Client: The target is subunit IIB of a lactose/cellobiose PTS transporter from Bacillota, and the site is a helix and its neighbouring strand. The binder is a nanobody.

Target sequence: MKKIMLVCSAGMSTSLLVKKMQVAALDQGKQVEIFAIAESEVKNHTDVNAVLLGPQVRFLLGKITDMLAKNSIPVEVIGSVNYGTMNGDAVLKQAYEIMKE

Starting nanobody: QVQLVESGGGLVQAGDSLRLACAASGITSGIQVFGWFRQAPGKEREYIARIEVSDGTAYYADSVKGRYTISRDNAKNTAYLQMNSLKPEDTANYYCAAIRLPITRSAVVATNYWGQGTQVTVSS

Predicted starting complex, target first:
């Protein structure tokens, strides 16, 4: 089962984005776990297949990429339009593209 | 943990109706979506329908639109699939799924859960 980790600053929209991503996964018949955490928790979750950063924490891209490099975990910043519009389908697609799927 | 158990499958004739039920048990708080899927022998799993627990808004795949109705009973943590005008091509193992989305101080986690399936066989 694939695991997608989002690293986002605090905000009321994070749970909605996660839900919309999981609805898109369900509609596609994909078994996936999707979760969002603060940066301070990233080191506790090295058993993930992809990491997407919210645009507000873009400045962490280098740090988190370096932290996860030994596990070969891809890290990318969520497209700001897709994040701002809560486009769960597009964000899910981005996650799968950076994982070899 | 969430457990989903499907029931109501069986052998029927073309043109008949069946009602499937999916009962959720365990830690059911935070279930926000139920869905139904099917898989015929040798084919890939096919999306059928899903329903929002909060307001009952339902969505359907084109292959079953107009013949199937998804509903839920929040008091029983149960989703239903009413299947009408059944055809031999509806023969499949029917699976229930659910999305649970608990929110804690430190994380938002969305997990989908799947039942074991119930067989529906439609003879011509």
């Amino acid at each position: 089962m694939k695991k997608i980790m989002l690293v986002c600053s605090a905000g009321m929209s994070t749970s909605l984005l996660v839900k919309k991503m999981q609805v898109a996964a369900l509609d596609q018949g994909k078994q996936v776990e999707i979760f969002a955490i603060a940066e301070s928790e990233v080191k506790n979750h090295t058993d993930v297949n992809a990491v997407l950063l919210g645009p507000q924490v873009r400045f962490l891209l280098g740090k988190i990429t370096d932290m996860l490099a030994k596990n070969s975990i891809p890290v990318e910043v969520i497209g700001s339009v897709n994040y701002g519009t809560m486009n769960g389908d597009a964000v899910l697609k981005q996650a799968y593209e950076i994982m070899k799927e | 943990q969430v457990q989903l158990v499907e029931s109501g499958g069986g052998l029927v004739q073309a043109g008949d109706s069946l009602r499937l039920a999916c009962a959720a048990s365990g830690i059911t708080s935070g279930i926000q979506v139920f869905g139904w899927f099917r898989q015929a022998p040798g084919k890939e799993r096919e999306y059928i329908a899903r329903i929002e627990v909060s307001d009952g808004t339902a969505y359907y795949a084109d292959s079953v639109k107009g013949r199937y109705t998804i509903s839920r009973d929040n008091a029983k943590n149960t989703a239903y699939l009413q299947m009408n005008s059944l055809k031999p091509e509806d023969t499949a193992n029917y699976y229930c799924a659910a999305i649970r989305l608990p929110i804690t101080r430190s994380a938002v986690v969305a997990t989908n859960y799947w039942g074991q399936g119930t067989q529906v066989t439609v003879s011509s």

How do they meet?

Consultant: All structures and binding outcomes here are computed rather than measured. Binder residues 108 to 110, in CDR3, pair backbone to backbone with the target strand. On the target helix, Gln22 hydrogen-bonds to CDR3, Leu26 lies against nonpolar side chains, and Lys19 and Asp27 form salt bridges with binder Glu52 and Arg50, respectively.

Client: What does S106L + A110N do? In CDR3, Ser106 grazes target residues 36 to 38, while Ala110 rests on target Gln22 and hydrogen-bonds through its backbone to Gln22 and Ile34.

Consultant: Predicted affinity is lower. Leu106 makes only faint contact, and Asn110 loses both hydrogen bonds. A larger residue at 110 may disturb the strand pairing, though neither substitution is isolated.

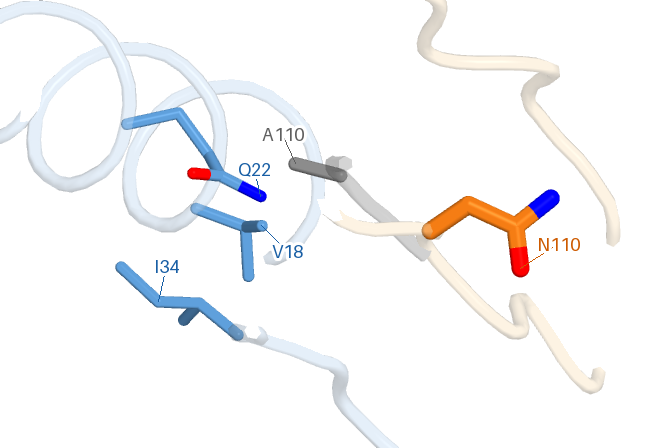
A110N near target Val18, Gln22 and Ile34, with the old side chain gray, the new orange and target residues blue. Dashes in these pictures mark polar contacts in a single prediction; the text counts only contacts that most of the models share.

Client: And A97G? Ala97, at the base of CDR3, sits against target Leu26.

Consultant: It is predicted to be beneficial and becomes the current lead. Gly97 hardly reaches Leu26, but binder Trp114 gains contact with target Gly29. Removing the methyl may let the helix end settle against the framework.

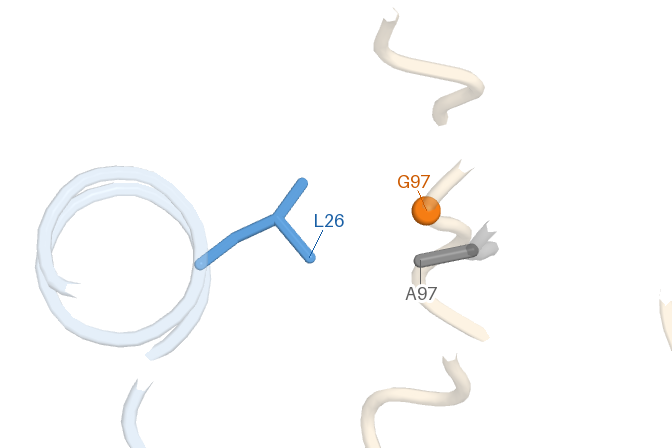
A97G beside target Leu26.

Client: Next door, binder Ala98 brushes target Leu26. What about A98H?

Consultant: Predicted affinity is much lower. His98 makes no lasting target contact, so the contacts explain little. Its bulk might distort the base of the loop.

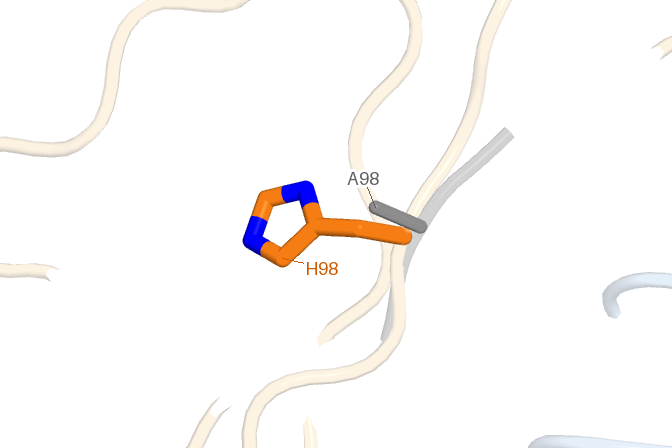
A98H, with no target residue close enough to draw.

Client: How does N112D fare? Asn112, in CDR3, lies against target Gln22 and hydrogen-bonds to it and to the backbone of Lys30 and Val32.

Consultant: It is predicted to be strongly deleterious, and no reliable binding arrangement emerges. Aspartate cannot donate hydrogen bonds as the amide does, and its charge probably suits nearby backbone carbonyls poorly.

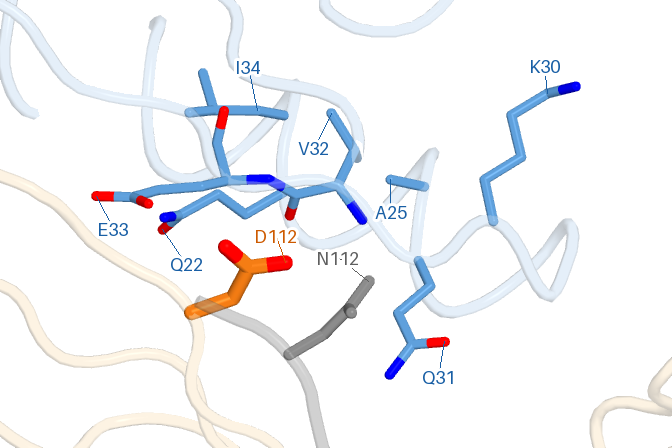
N112D near target Gln22, Lys30 and Val32.

Client: What about A98V + N112Q, changing both that lightly touching alanine and that hydrogen-bonding asparagine?

Consultant: This variant has lower predicted affinity. Val98 has no stable target contact, and Gln112 bonds to target Gln22 and Lys30 but not Val32. The longer amide may fit less well, although valine could also contribute.

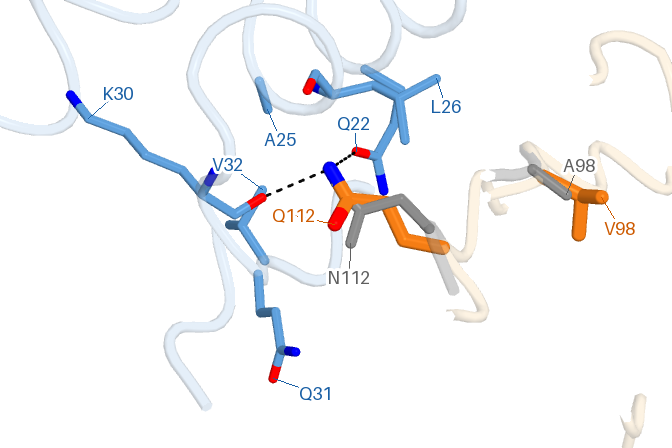
A98V + N112Q near target Gln22, Leu26, Lys30 and Val32.

Client: And N112S, with serine facing the same target partners?

Consultant: That is predicted to be deleterious. Ser112 still touches target Gln22 but makes none of the hydrogen bonds, probably because it is too short to bridge the partners.

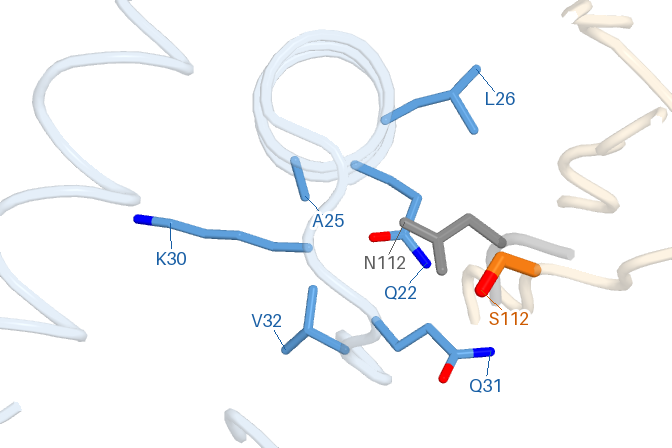
N112S near target Gln22, Lys30 and Val32.

Client: What happens with R50G + G97E? Arg50, in CDR2, contacts target Val23 and pairs with Asp27, while binder Gly97 skims target Leu26.

Consultant: Predicted affinity is far lower, and the nanobody cannot be placed with confidence. Losing the salt bridge, putting a charge beside leucine, or both could be responsible.

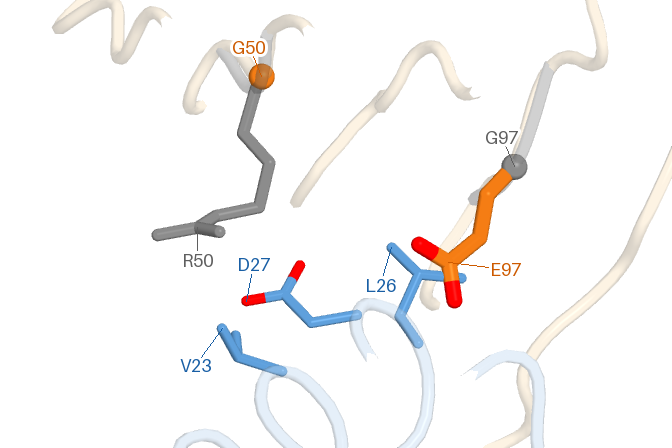
R50G + G97E laid onto the earlier design's pose, near target Val23, Leu26 and Asp27.

Client: What of N112F, which puts a ring in place of the amide bonded to target Gln22, Lys30 and Val32?

Consultant: It is predicted to be deleterious. Phe112 lies against target Leu26, which binder Trp114 no longer contacts. The new nonpolar contact apparently cannot repay the lost hydrogen bonds.

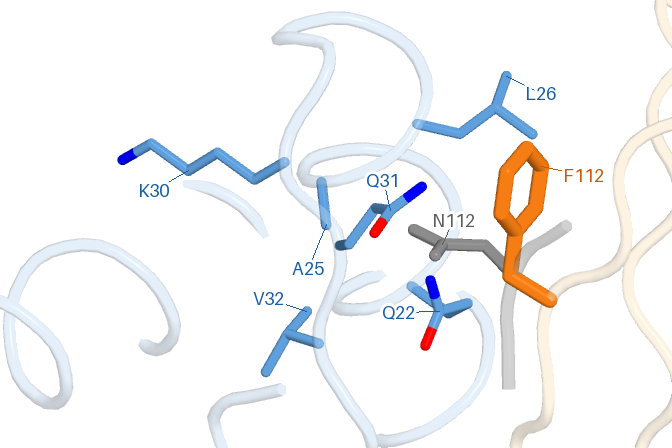
N112F near target Gln22, Leu26 and Lys30.

Client: And G97A + T111I? In CDR3, Gly97 skims target Leu26, and Thr111 lightly touches target Gln22, Val32 and Glu33.

Consultant: Predicted affinity is lower. Ala97 regains its Leu26 contact, Ile111 remains peripheral, and binder Val109 loses target Glu33. Undoing the glycine plausibly explains some of the loss, leaving isoleucine's share uncertain.

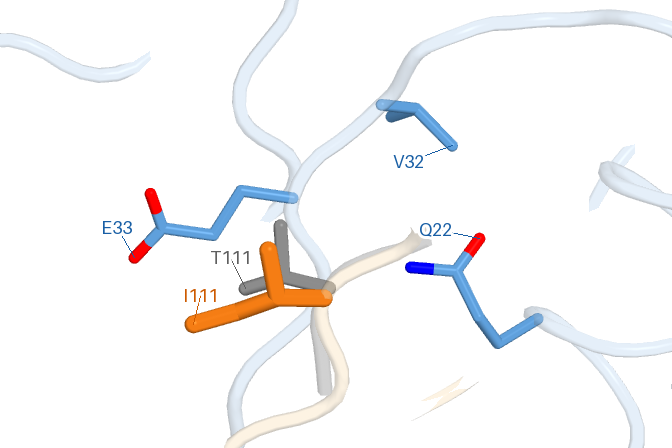
T111I near target Gln22, Val32 and Glu33.

Client: How about S106D + Y113E? Binder Ser106 grazes target Ala36 and Ile37, and binder Tyr113 has no persistent contact.

Consultant: The pair is predicted to be deleterious. Asp106 stays marginal and Glu113 only brushes target Gln31, so the contacts offer no clear reason.

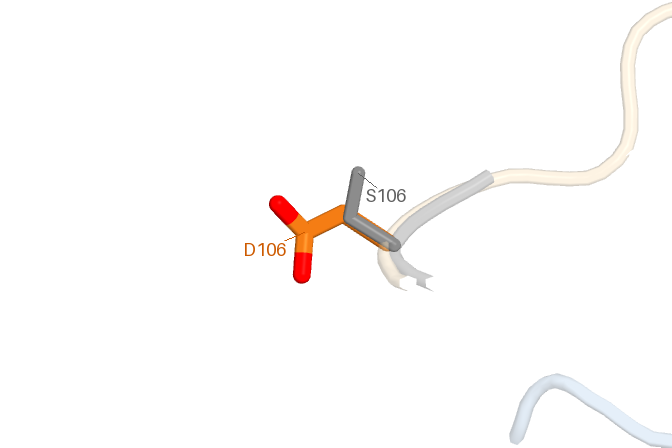
S106D, with no target residue close enough to draw.

Client: What does A110Y do, where the binder's alanine meets target Gln22 and Ile34?

Consultant: Predicted affinity is much lower. Tyr110 keeps the backbone bonds and reaches target Val18 and Lys19, but binder Val108 and Leu101 lose their respective contacts with those residues. The ring seems to crowd out its neighbours.

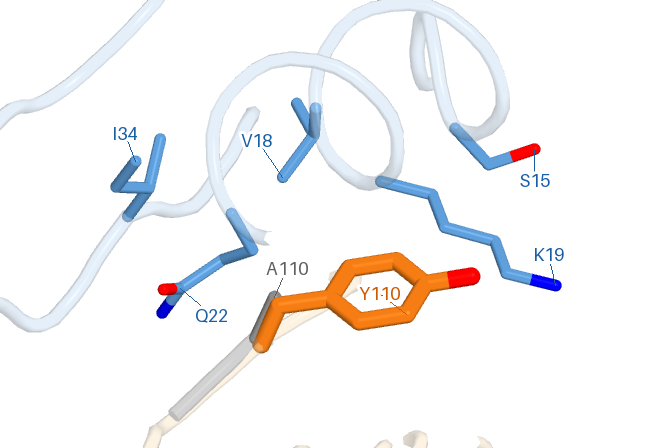
A110Y near target Val18, Lys19, Gln22 and Ile34.

Client: And I99A + V109S? In CDR3, Ile99 covers target Gln22, Val23 and Leu26, and Val109 lies on target Glu33 and Phe35.

Consultant: This is predicted to be strongly deleterious, with no dependable model of the complex. Stripping nonpolar surface from both the helix and strand contacts is the likely cause, though the two effects cannot be separated.

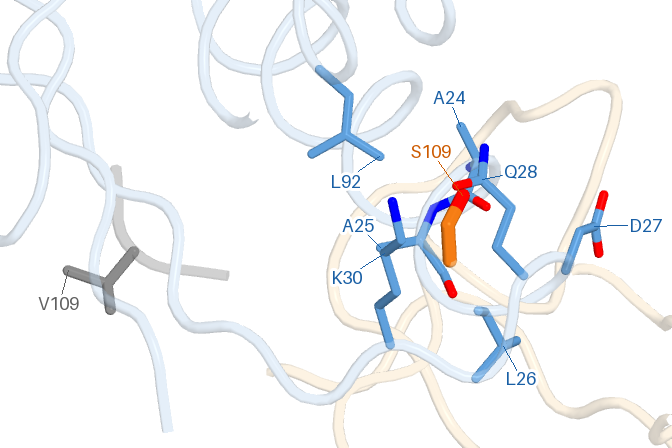
V109S laid onto the earlier design's pose, with target Ala25, Leu26 and Asp27 among the residues drawn.

Client: What about T111E, at the threonine just touching target Gln22, Val32 and Glu33?

Consultant: Predicted affinity is far lower. Glu111 merely grazes Gln22, and binder Val109 loses target Glu33. Repulsion between the two glutamates is a plausible reason.

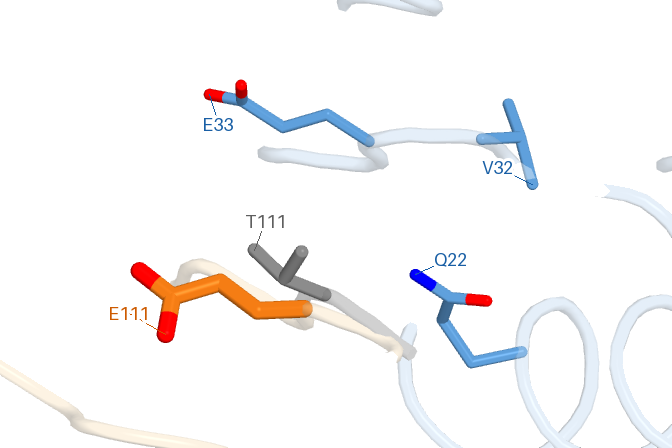
T111E near target Gln22, Val32 and Glu33.

Client: And T111N, at that same loosely engaged threonine?

Consultant: Predicted affinity is higher, so the current lead now carries A97G + T111N. Asn111 rests against target Glu33 and hydrogen-bonds to it. A neutral donor appears to suit this acidic neighbour.

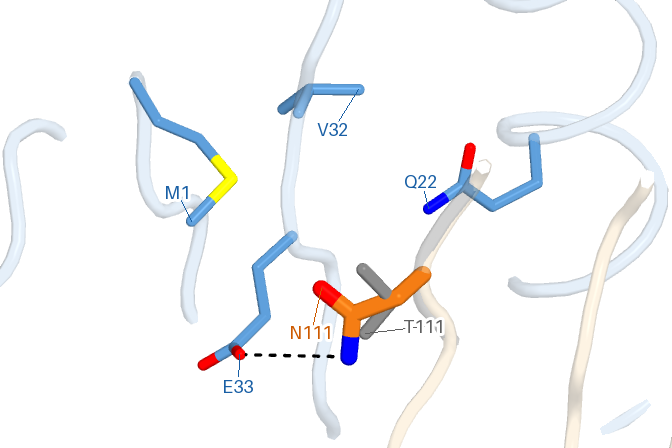
T111N near target Gln22, Val32 and Glu33.

Client: What does I99V do to the isoleucine covering target Gln22, Val23 and Leu26?

Consultant: It is predicted to be neutral, and the current lead stays. Val99 touches the same residues, suggesting that the extra carbon is dispensable. Binder Ala110 loses its bond to target Gln22, while binder Asn112 gains contact with Leu26.

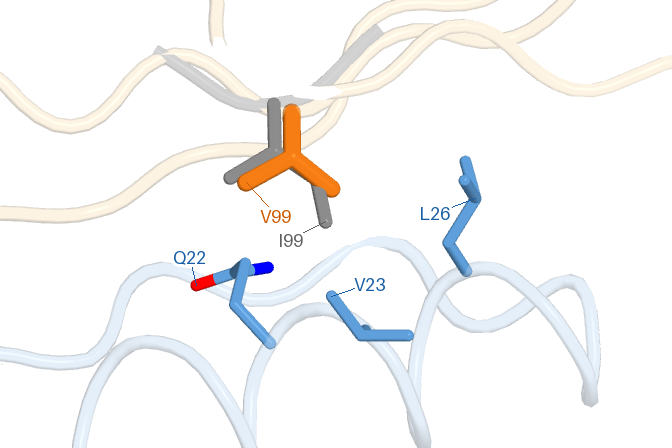
I99V near target Gln22, Val23 and Leu26.

Client: How does A110E + N112H fare? Ala110 bonds to target Gln22 and Ile34, and Asn112 now bonds to target Gln22, Lys30 and Gln31.

Consultant: It is predicted to be highly deleterious, leaving the binding geometry uncertain. Glutamate may crowd the strand pairing and histidine may break the amide's network; either could suffice.

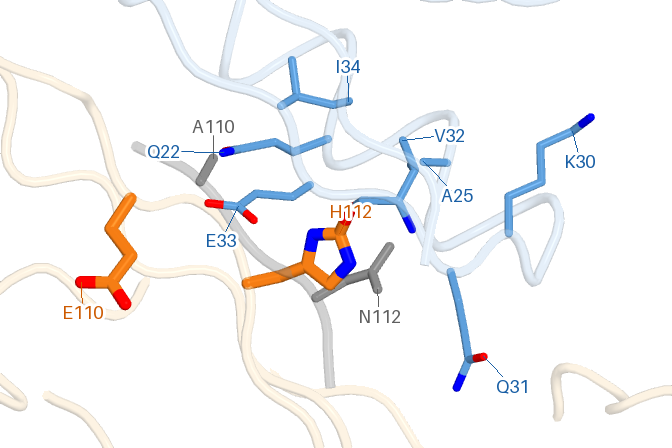
A110E + N112H near target Gln22, Lys30, Gln31 and Ile34.

Client: And N112F on the current lead, where the asparagine's partners include target Gln31?

Consultant: Here predicted affinity is much lower. Phe112 again trades the hydrogen bonds for contact with target Leu26. Gains elsewhere, including a backbone bond from binder Ser106 to target Ala38, apparently fail to compensate.

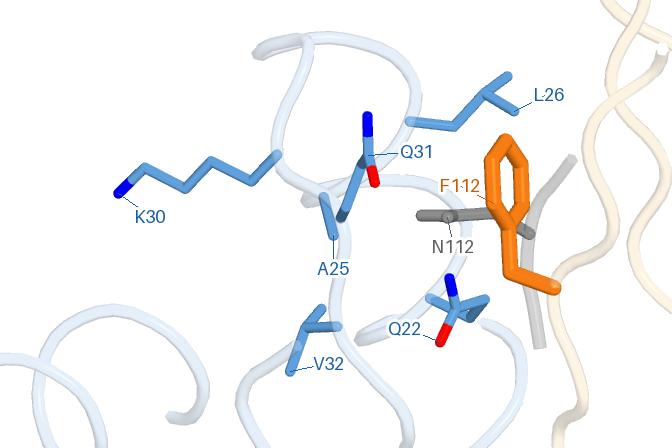
N112F near target Gln22, Leu26 and Gln31.

Client: What about I99V + P102V? Ile99 contacts target Gln22, Val23 and Leu26, whereas Pro102, also in CDR3, has no consistent target contact.

Consultant: Predicted affinity is much higher, and both substitutions join the current lead. Val99 keeps those contacts, and Val102 stays off the target. Binder Gln32 loses its hydrogen bond to target Lys19, and binder Leu101 leaves target Val18. Since I99V alone is neutral in the predictions, P102V seems responsible, alone or together with Val99. The contacts do not explain the gain; perhaps replacing proline relaxes the loop.

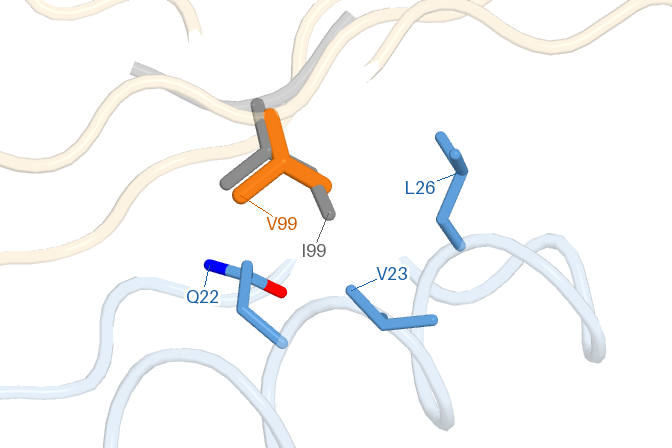
I99V beside target Gln22, Val23 and Leu26.

Client: And V99L + N111I? Val99 lies on target Gln22, Val23 and Leu26, and Asn111 bonds to target Glu33.

Consultant: This variant is predicted to be deleterious. Leu99 loses Leu26, Ile111 touches Glu33 without a hydrogen bond, and binder Asn112 loses bonds to target Lys30 and Gln31. Both altered shape and lost polarity may matter.

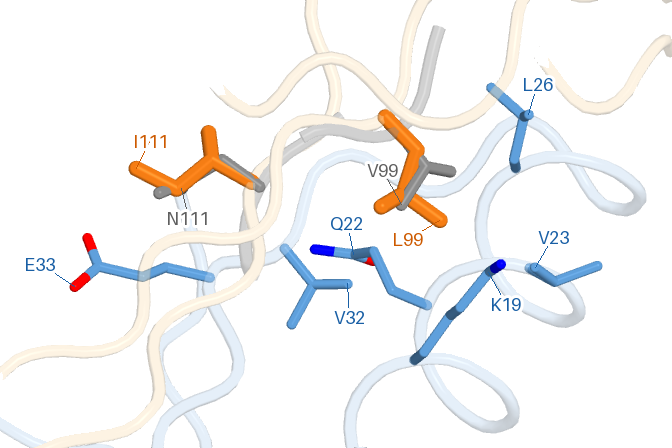
V99L + N111I near target Gln22, Val23, Leu26 and Glu33.

Client: Which design is best overall?

Consultant: The one carrying A97G + I99V + P102V + T111N. Its predicted affinity is much higher than the starting nanobody's, and its interface is modelled with confidence.

Its sequence: QVQLVESGGGLVQAGDSLRLACAASGITSGIQVFGWFRQAPGKEREYIARIEVSDGTAYYADSVKGRYTISRDNAKNTAYLQMNSLKPEDTANYYCGAVRLVITRSAVVANNYWGQGTQVTVSS

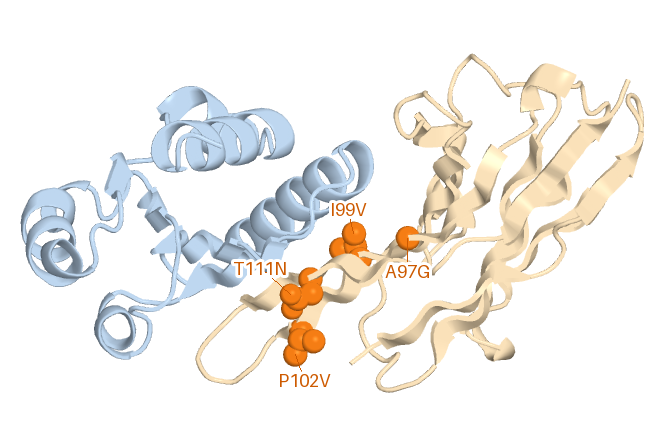
The whole final complex, target pale blue and binder pale orange, with side chains that differ from the start as orange spheres.

Client: So what does this target want from a binder?

Consultant: Along the target strand, the predictions favor backbone pairing through binder Val108 and a small Ala110, with Val109 against target Phe35. They favor asparagine at binder 111, facing target Glu33, and at 112, bridging target Gln22 and the loop after the helix. Every variant replacing Asn112 has lower predicted affinity.

On the helix, they favor valine or isoleucine at binder 99, with binder Phe37 and Trp114 around target Leu26 and glycine leaving room at 97. The best design keeps the salt bridges from binder Arg50 and Glu52, and has valine at 102, away from the interface.

They argue against bulk at binder 98 or 110, acidic side chains at 111 or 112, and trading hydrogen bonds for extra nonpolar contact.